# Designing a minibinder against a bacterial ABC transporter substrate-binding protein

## The starting design

The starting design was a 63-residue minibinder with three helices and a following loop at its interface with the target, a bacterial ABC transporter substrate-binding protein. All structures and binding effects described here were computed, not measured.

Target sequence: MSDFKFDTQGFSRRGLLKATGYGSLAALAASAMGPMSFAFAAGKPIKTVREGYLTAACLGDMPLGALREGVPVGTDLELLKIIADRLELKLDVLTMGFPAVVEAVRSGRADWFGGNFAWNPMRSKILLLTDPVFYTGAYVIMRDSEPFDTAITVNDVKGRTIGAITGYFTIPDMKKIDGVKEVKLYDNTDSCLRDVRAGRLDFAVLDAPTIDYMILQDPSLKLKQIPMSYDEKFPSLTAKFEAIWGVHPQHQDLFDGINQGLRWLKATDQIKPVLAKYGIKNPDYLVPPTKDPRIGVDRDEQGNLIGPFKHQPRDFSQAFA

Starting binder sequence: MLVEKILEAIYEKKDEEAKKKYEELKKIVGKEEAVKSLFKGITSPGLPVEGVTKEEIKRVLNV

A model of the two together, with the target as the first chain:
Amino acid sequence: MSDFKFDTQGFSRRGLLKATGYGSLAALAASAMGPMSFAFAAGKPIKTVREGYLTAACLGDMPLGALREGVPVGTDLELLKIIADRLELKLDVLTMGFPAVVEAVRSGRADWFGGNFAWNPMRSKILLLTDPVFYTGAYVIMRDSEPFDTAITVNDVKGRTIGAITGYFTIPDMKKIDGVKEVKLYDNTDSCLRDVRAGRLDFAVLDAPTIDYMILQDPSLKLKQIPMSYDEKFPSLTAKFEAIWGVHPQHQDLFDGINQGLRWLKATDQIKPVLAKYGIKNPDYLVPPTKDPRIGVDRDEQGNLIGPFKHQPRDFSQAFA
Amino acid sequence: MLVEKILEAIYEKKDEEAKKKYEELKKIVGKEEAVKSLFKGITSPGLPVEGVTKEEIKRVLNV
């Protein structure tokens, strides 16, 4: 695992194409995708696991990220590819199972993990975690004939049935819903959705991005899903989670490049069309919660990094101009 | 989120806190569903499970 710092030994001359000062390397990075690796943003190399590459660990699950005939596809890998190109890093994708994805980054075998990984305070103590890519929650699946449009409430479940896969973390809150007719547990997604379609089950909560992708792929399902309005008594059903990416905490320059790239993608409205390509079209996916759980943990109120991996961010603004 | 809080407590070696929350979870969903959700939680990207094993869950919660 090599170090990307400039010196006369291993990395002399890389990113030393000196038509300009260190600041203009970011402008070259924005335009250059060639194998020559002309520029490193902000004038110095970005430390990565494999020199010149961004090694991405992911679960290989659609719609979030997979390899299709060697090409990275899915929401998170396509967004990452855009950022990696601007950083002049070639994307190298490793697919593996959970929890190996997170461990690959922690151990320094991969640079990045993503694919609808939730922010939580435990992860923030061991990894550098990006700004959210999108916000997700427990969307409620129903027949598209149901009269609900943008949201459903906990009270709307009174007298109705609601389903989940056995072992889902949402089940305790479902069982606490006053007046719920039945909480039905299923072994798999297909049997649960079959019951919703047949009218044997009114509502279900599964994995929201996966279900939106399934609906995109098969409109004959005649299903929809929408969020449940926030209710602090039912946080697993109604709270929003931040879907984030993770980077090894000693790879601070890489984190800065990736996180500034995410901010650039948001500022230029590039996230929405990539999500929509995979059926993730509900505007709620891009609306933050009213209270951001990261404030005071790994971000301040201005969005600056705080906590154990606080550092002065390297400036990548020229890479994303 | 009881499942997340139980797993987090086990990770932080707060065994008595984990046991207390586990009793609360059992009252809501029953023992079998509680145990299943804890084992499923260590394979979920949404929970703080990167250092909690099935064996630790069994040992701490006596399951």

The binder's M1 lay against target F169, S236 and F241. On helix 1, binder E8 and Y11 met target M122, and E12 formed a salt bridge with target K125. Helix 2 covered target P172 with L25, I28 and V29. Helix 3 ran along the target's T166–G167 loop with E33, K36, S37 and K40, and E33 hydrogen-bonded to the G167 backbone. The binder's loop from P45 to E50 reached target F98, F117 and R123, with E50 forming a salt bridge to the arginine.

Each design changed the binder of the incumbent, the best design up to that point, and was compared with it.

## V29A/E50R

The predicted affinity conferred by V29A/E50R trailed far behind that of the starting design, which remained the incumbent. No reliable complex could be modelled. Binder V29 had touched target I171, P172 and K175, and alanine offered less nonpolar surface. Arginine at 50 replaced the salt-bridge partner of target R123 with a like charge. Either change could have been responsible.

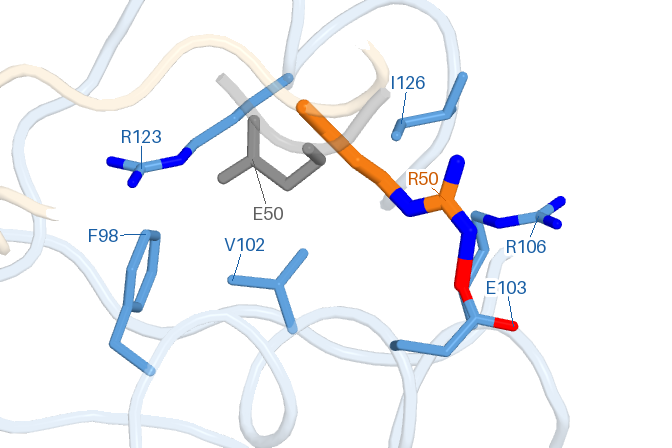
E50R, with the old side chain in gray, the new one in orange, and target residues including V102, R106 and R123 in blue. The close-ups each come from a single predicted structure, whose polar contacts are dashed; the text goes by what most predictions agree on, which may be fewer bonds.

## I42V/S44Y

The computed verdict on I42V/S44Y was steady binding, and neither change was kept. Binder residue 42 only grazed target F98 as either side chain. S44 had been marginal too, whereas Y44 reached target F169, as did binder V3. The added contact brought no evident net benefit.

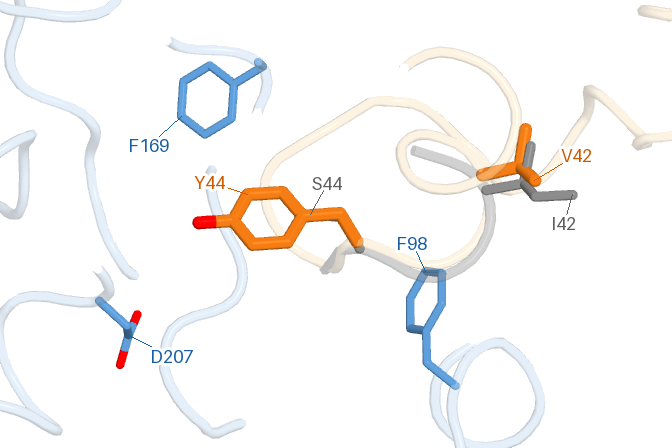
S44Y and I42V with target F98, F169 and D207.

## S37F/G46D

With S37F/G46D, the binder was predicted to bind far worse, and the incumbent stood. The model found no dependable placement. Binder S37 had sat against target G167, where a phenyl ring may not have fitted. G46 had lain loosely near target A118, N120 and R123, and aspartate may have brought charge into a poorly hydrated space.

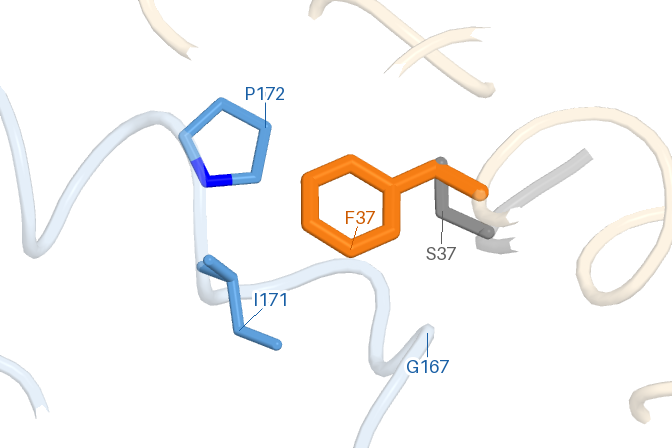
S37F with target G167, I171 and P172.

## E12D/L25K/L47F

Against the incumbent, E12D/L25K/L47F likely lost heavily on binding and was discarded. Its position on the target was uncertain. The changes shortened the acid paired with target K125, put a charge where leucine had covered target P172, and enlarged a loop residue whose backbone had bonded to target R123. Their effects could not be separated.

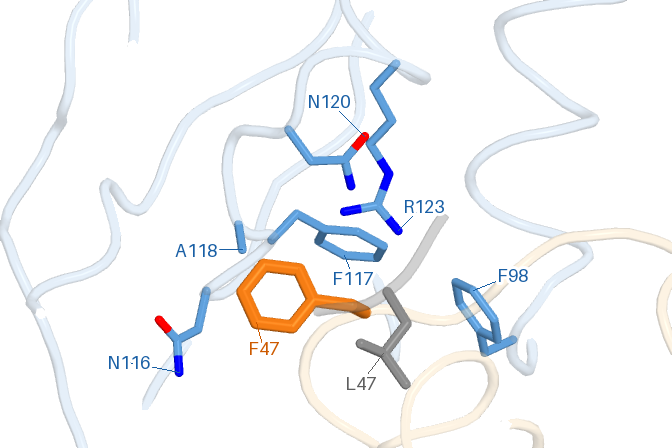
L47F, laid onto the earlier design's pose, with target residues including F98, F117 and R123.

## M1W/E50W

The modelled affinity of M1W/E50W fell below the incumbent's, so the pair was dropped. Binder W1 gained a hydrogen bond to the target P235 backbone but gave up methionine's contact with target F169. W50 lay against target V102, R106 and I126, with no salt bridge to R123. The larger rings apparently did not repay what was lost.

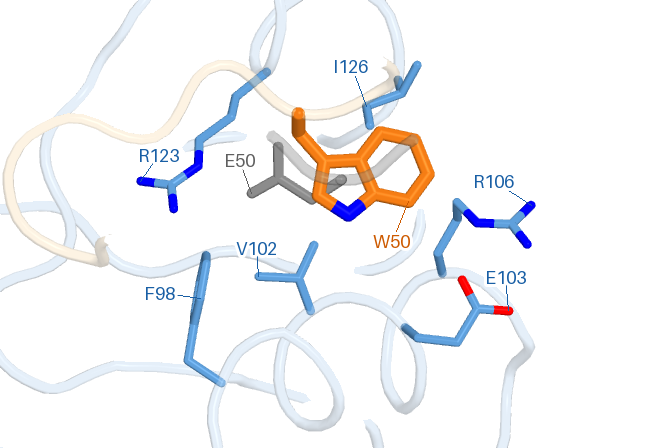
E50W with target residues including V102, R106, R123 and I126.

## T43N/G46I

For T43N/G46I, the predicted verdict was improved binding, and this design became the incumbent. Binder residue 43 remained peripheral, near target F98 and P99. I46, however, nestled against target A118, F169 and F241, where glycine had offered no side chain. Binder M1 also reached target P235, and K40 bonded to the target T166 backbone. Filling the nonpolar space at 46 was the likeliest explanation, although that change was not tested alone.

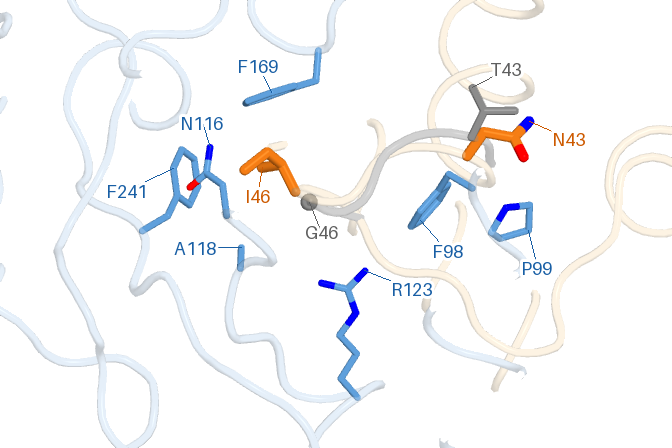
G46I and T43N with target residues including F98, A118, F169 and F241.

## E33T/S44D

Once E33T/S44D was introduced, the binder was expected to bind far worse, and both changes were rejected. In the incumbent, binder E33 had hydrogen-bonded to target T166 and the G167 backbone. The shorter threonine merely brushed target I171 and L185, and binder K36 and K40 lost their bonds to T166 as well. Meanwhile, D44 set a charge against the ring of target F169, a plausible further cost.

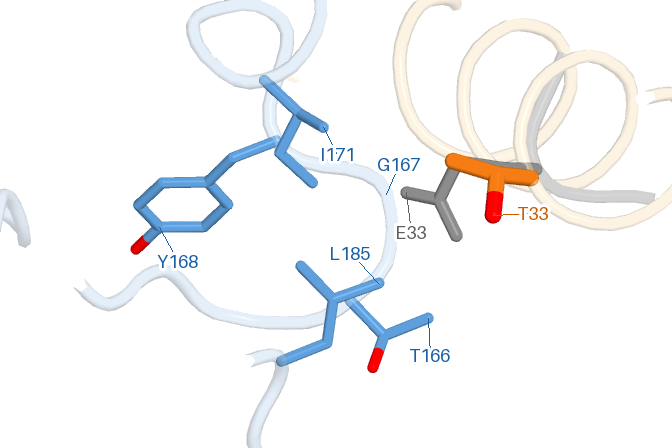
E33T with target residues including T166, G167, I171 and L185.

## E33G/L47I/E50S

E33G/L47I/E50S likely lost to the incumbent on binding by a wide margin and was set aside. Binder G33 made no lasting contact, and K36 and K40 again let go of target T166. S50 could not maintain the salt bridge to target R123, while I47 preserved leucine's contact with target F169. Removing both glutamates probably loosened separate parts of the interface at once.

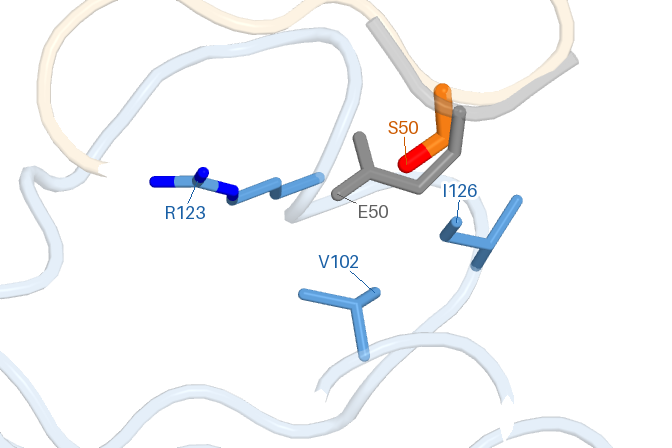
E50S with target V102, R123 and I126.

## V3I/K40N/P48G

The predicted affinity conferred by V3I/K40N/P48G exceeded that of the incumbent, and all three changes were carried forward. Binder I3 kept valine's contact with target F169 and extended to P172. N40 hydrogen-bonded to the backbone of target G167, whereas lysine had bonded to that of T166. G48 exchanged proline's contacts with target N120 and R123 for a backbone hydrogen bond to N120, perhaps helped by glycine's flexibility. Any of these could have contributed.

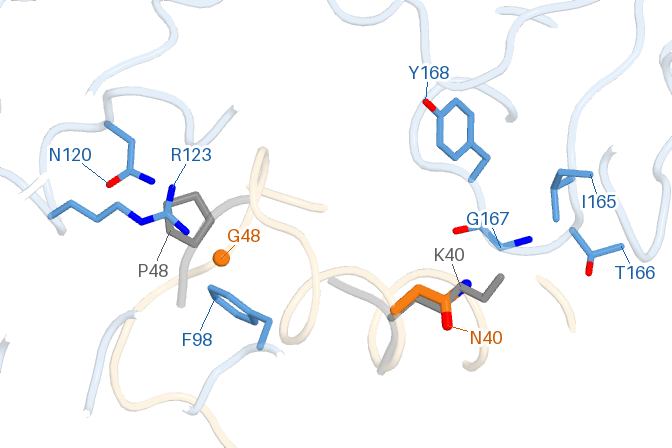
P48G and K40N with target residues including N120, R123, T166 and G167.

## K36A/G48N

The modelled verdict on K36A/G48N was much worsened binding, leaving the incumbent in place. Binder K36 had lain along target T166 and G167 and hydrogen-bonded to T166, but alanine scarcely reached either. N48 met target F98 and lacked the backbone bond to N120. Both the helix and the loop had thus surrendered a polar attachment.

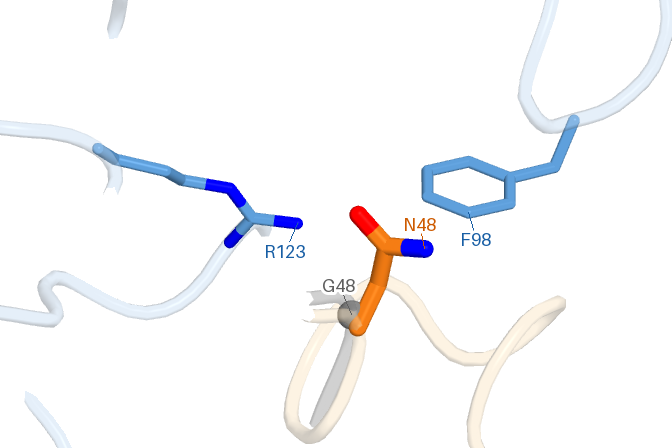
G48N with target F98 and R123.

## N40F/L47V

With N40F/L47V, the binder was predicted to bind about equally well, and the incumbent was retained. Binder F40 rested on target G167 without asparagine's hydrogen bond, V47 still touched target F169, and E33 gained a bond to target T166. The bond from N40 therefore seemed replaceable.

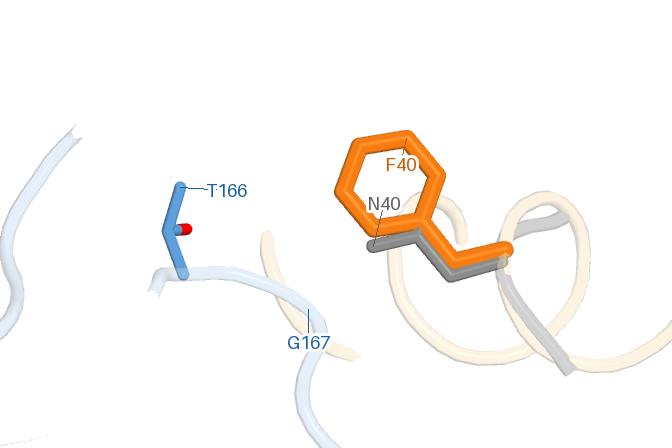
N40F with target T166 and G167.

## Y11F/E33T

Against the incumbent, Y11F/E33T was a likely heavy loser on binding and went no further. Binder F11 kept tyrosine's contact with target M122. T33, by contrast, had no persistent partner, and binder K36 lost its bond to target T166 and its contact with G167. A new bond from binder S37 to the G167 backbone did not make up the difference. Because the change at 11 was so mild, the missing glutamate was the stronger suspect.

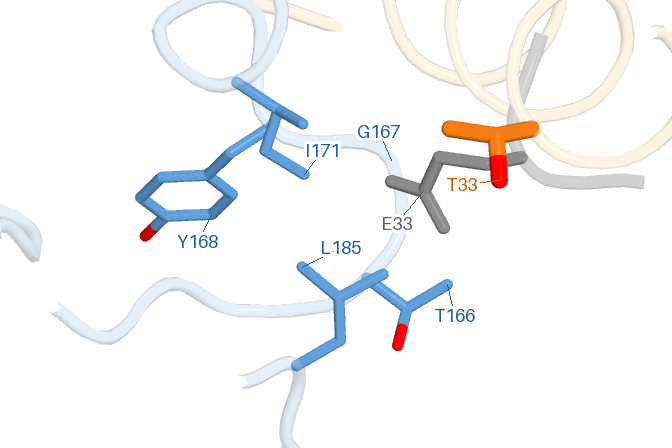
E33T with target residues including T166, G167 and Y168.

## G41Y/N43K

The computed affinity of G41Y/N43K trailed the incumbent's, and neither change was adopted. Binder Y41 reached target F169 from a position that had made no stable contact, while K43 stayed at the fringe near target F98. Binder I46 lost its packing against target A118 and F169, and the backbone bond to A118 shifted from P45 to I46. The tyrosine may have displaced a better-fitting partner of F169.

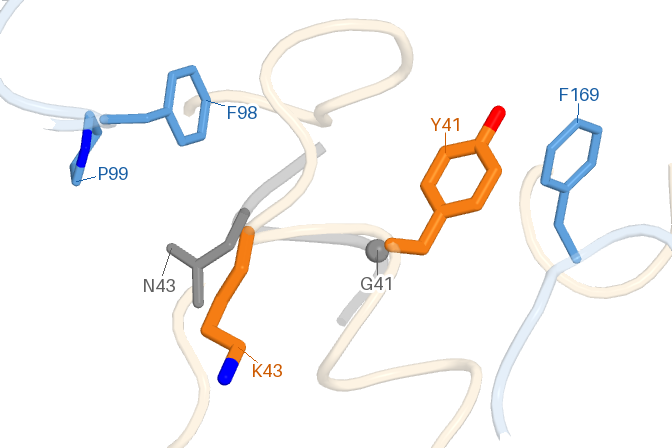
N43K and G41Y with target F98, P99 and F169.

## M1L/E33Q/P45V

For M1L/E33Q/P45V, the predicted verdict was worsened binding, so the incumbent stayed. Binder L1 no longer reached target F241. Q33 preserved the bond to the target G167 backbone, and V45 kept proline's backbone bonds while adding contact with target F98 and N116. The contacts did not clearly explain the decline, though the loss of glutamate's charge or proline's rigidity might have mattered.

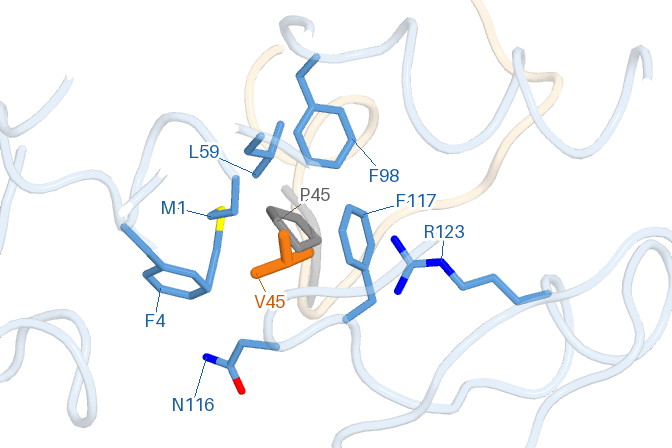
P45V with target residues including F98, N116, F117 and R123.

## N43S/I46M

Given N43S/I46M, the binder was expected to bind about as well as the incumbent, which kept its place. Binder S43 settled against target F98. M46 maintained the contacts with target A118, F169 and F241 and added T136, suggesting that this space accepted either nonpolar side chain. Binder E33 gained a bond to target T166 as K36 lost its own.

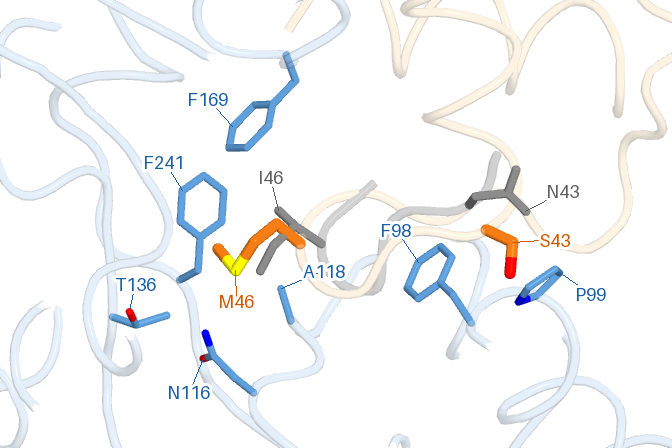
I46M and N43S with target residues including F98, A118, T136, F169 and F241.

## I28F/E33T/L47F

I28F/E33T/L47F likely lost badly to the incumbent on binding and was not retained. Binder F28 extended from target P172 to K176, and F47 stayed on target F169 while adding a backbone bond to R123. Yet T33 again failed to hold target T166 and G167, and binder K36 lost its bond to T166. In the loop, binder I46 left target A118 and G48 released N120, possibly to accommodate the neighbouring ring.

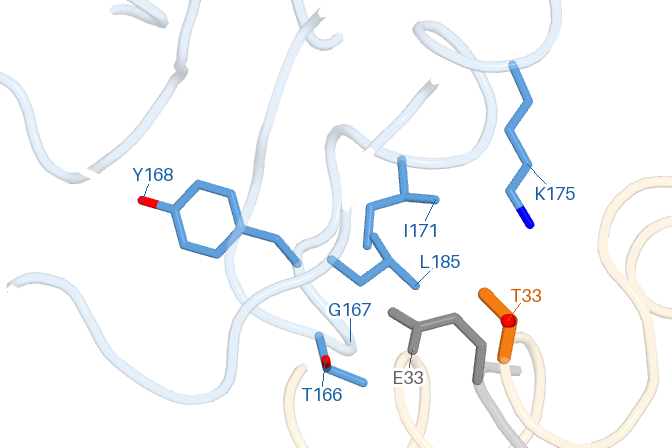
E33T with target residues including T166, G167, I171 and K175.

## K36E/S44P/L47Y

The predicted affinity conferred by K36E/S44P/L47Y lay far below the incumbent's, and the changes were discarded. Binder E36 still touched target T166 and G167 but made no hydrogen bond. P44 remained peripheral and Y47 stayed against target F169. Between them, binder P45 lost target F117 and R123, and I46 lost its packing against A118. Proline or the bulky tyrosine may have distorted the loop.

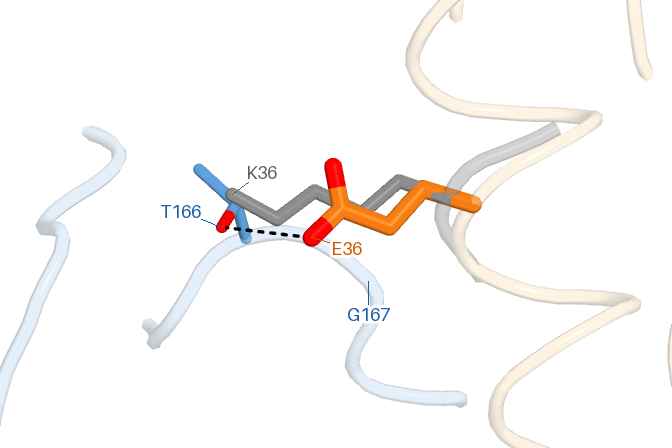
K36E with target T166 and G167.

## The final design

The best design carried V3I/K40N/T43N/G46I/P48G. It was predicted to bind far better than the starting design, with a confidently modelled interface.

Final binder sequence: MLIEKILEAIYEKKDEEAKKKYEELKKIVGKEEAVKSLFNGINSPILGVEGVTKEEIKRVLNV

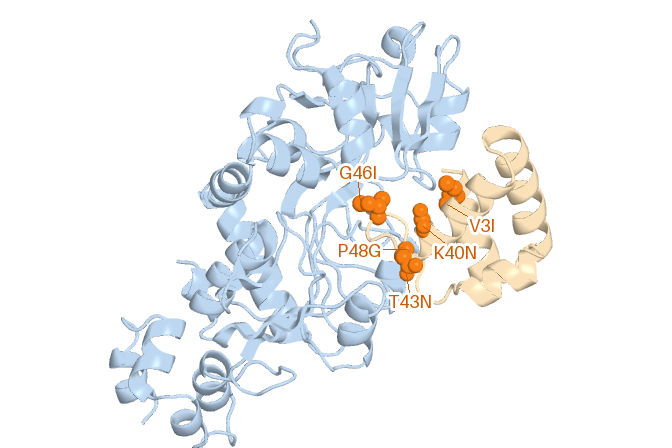
The final complex, with the target in pale blue, the binder in pale orange and the side chains that differ from the start as orange spheres.

## What the target wants from a binder

Because the changes came in groups, the preferences at individual positions are inferences. The predictions favored nonpolar side chains around target F169, F241 and P172: methionine at binder position 1, isoleucine at 3, isoleucine or methionine at 46, and leucine or valine at 47. Binder L25, I28 and V29 completed the cover over P172, and Y11 and V49 lay against target M122.

Along target T166 and G167, the predictions favored long polar side chains, E33 and K36, beside a small S37. Every design that replaced one of these fared worse, while position 40 accepted asparagine or phenylalanine. In the binder's loop, the favored arrangement had P45 and G48 making backbone hydrogen bonds to target A118, R123 and N120, with E50 pairing with R123.

The predictions argued against shortening residues 33 or 36, giving up the acid at 50, or placing a charge at 25 or 46. They also gave no support to adding aromatic bulk at 1, 37, 41 or 47, where a larger side chain could cost contacts that were already in place.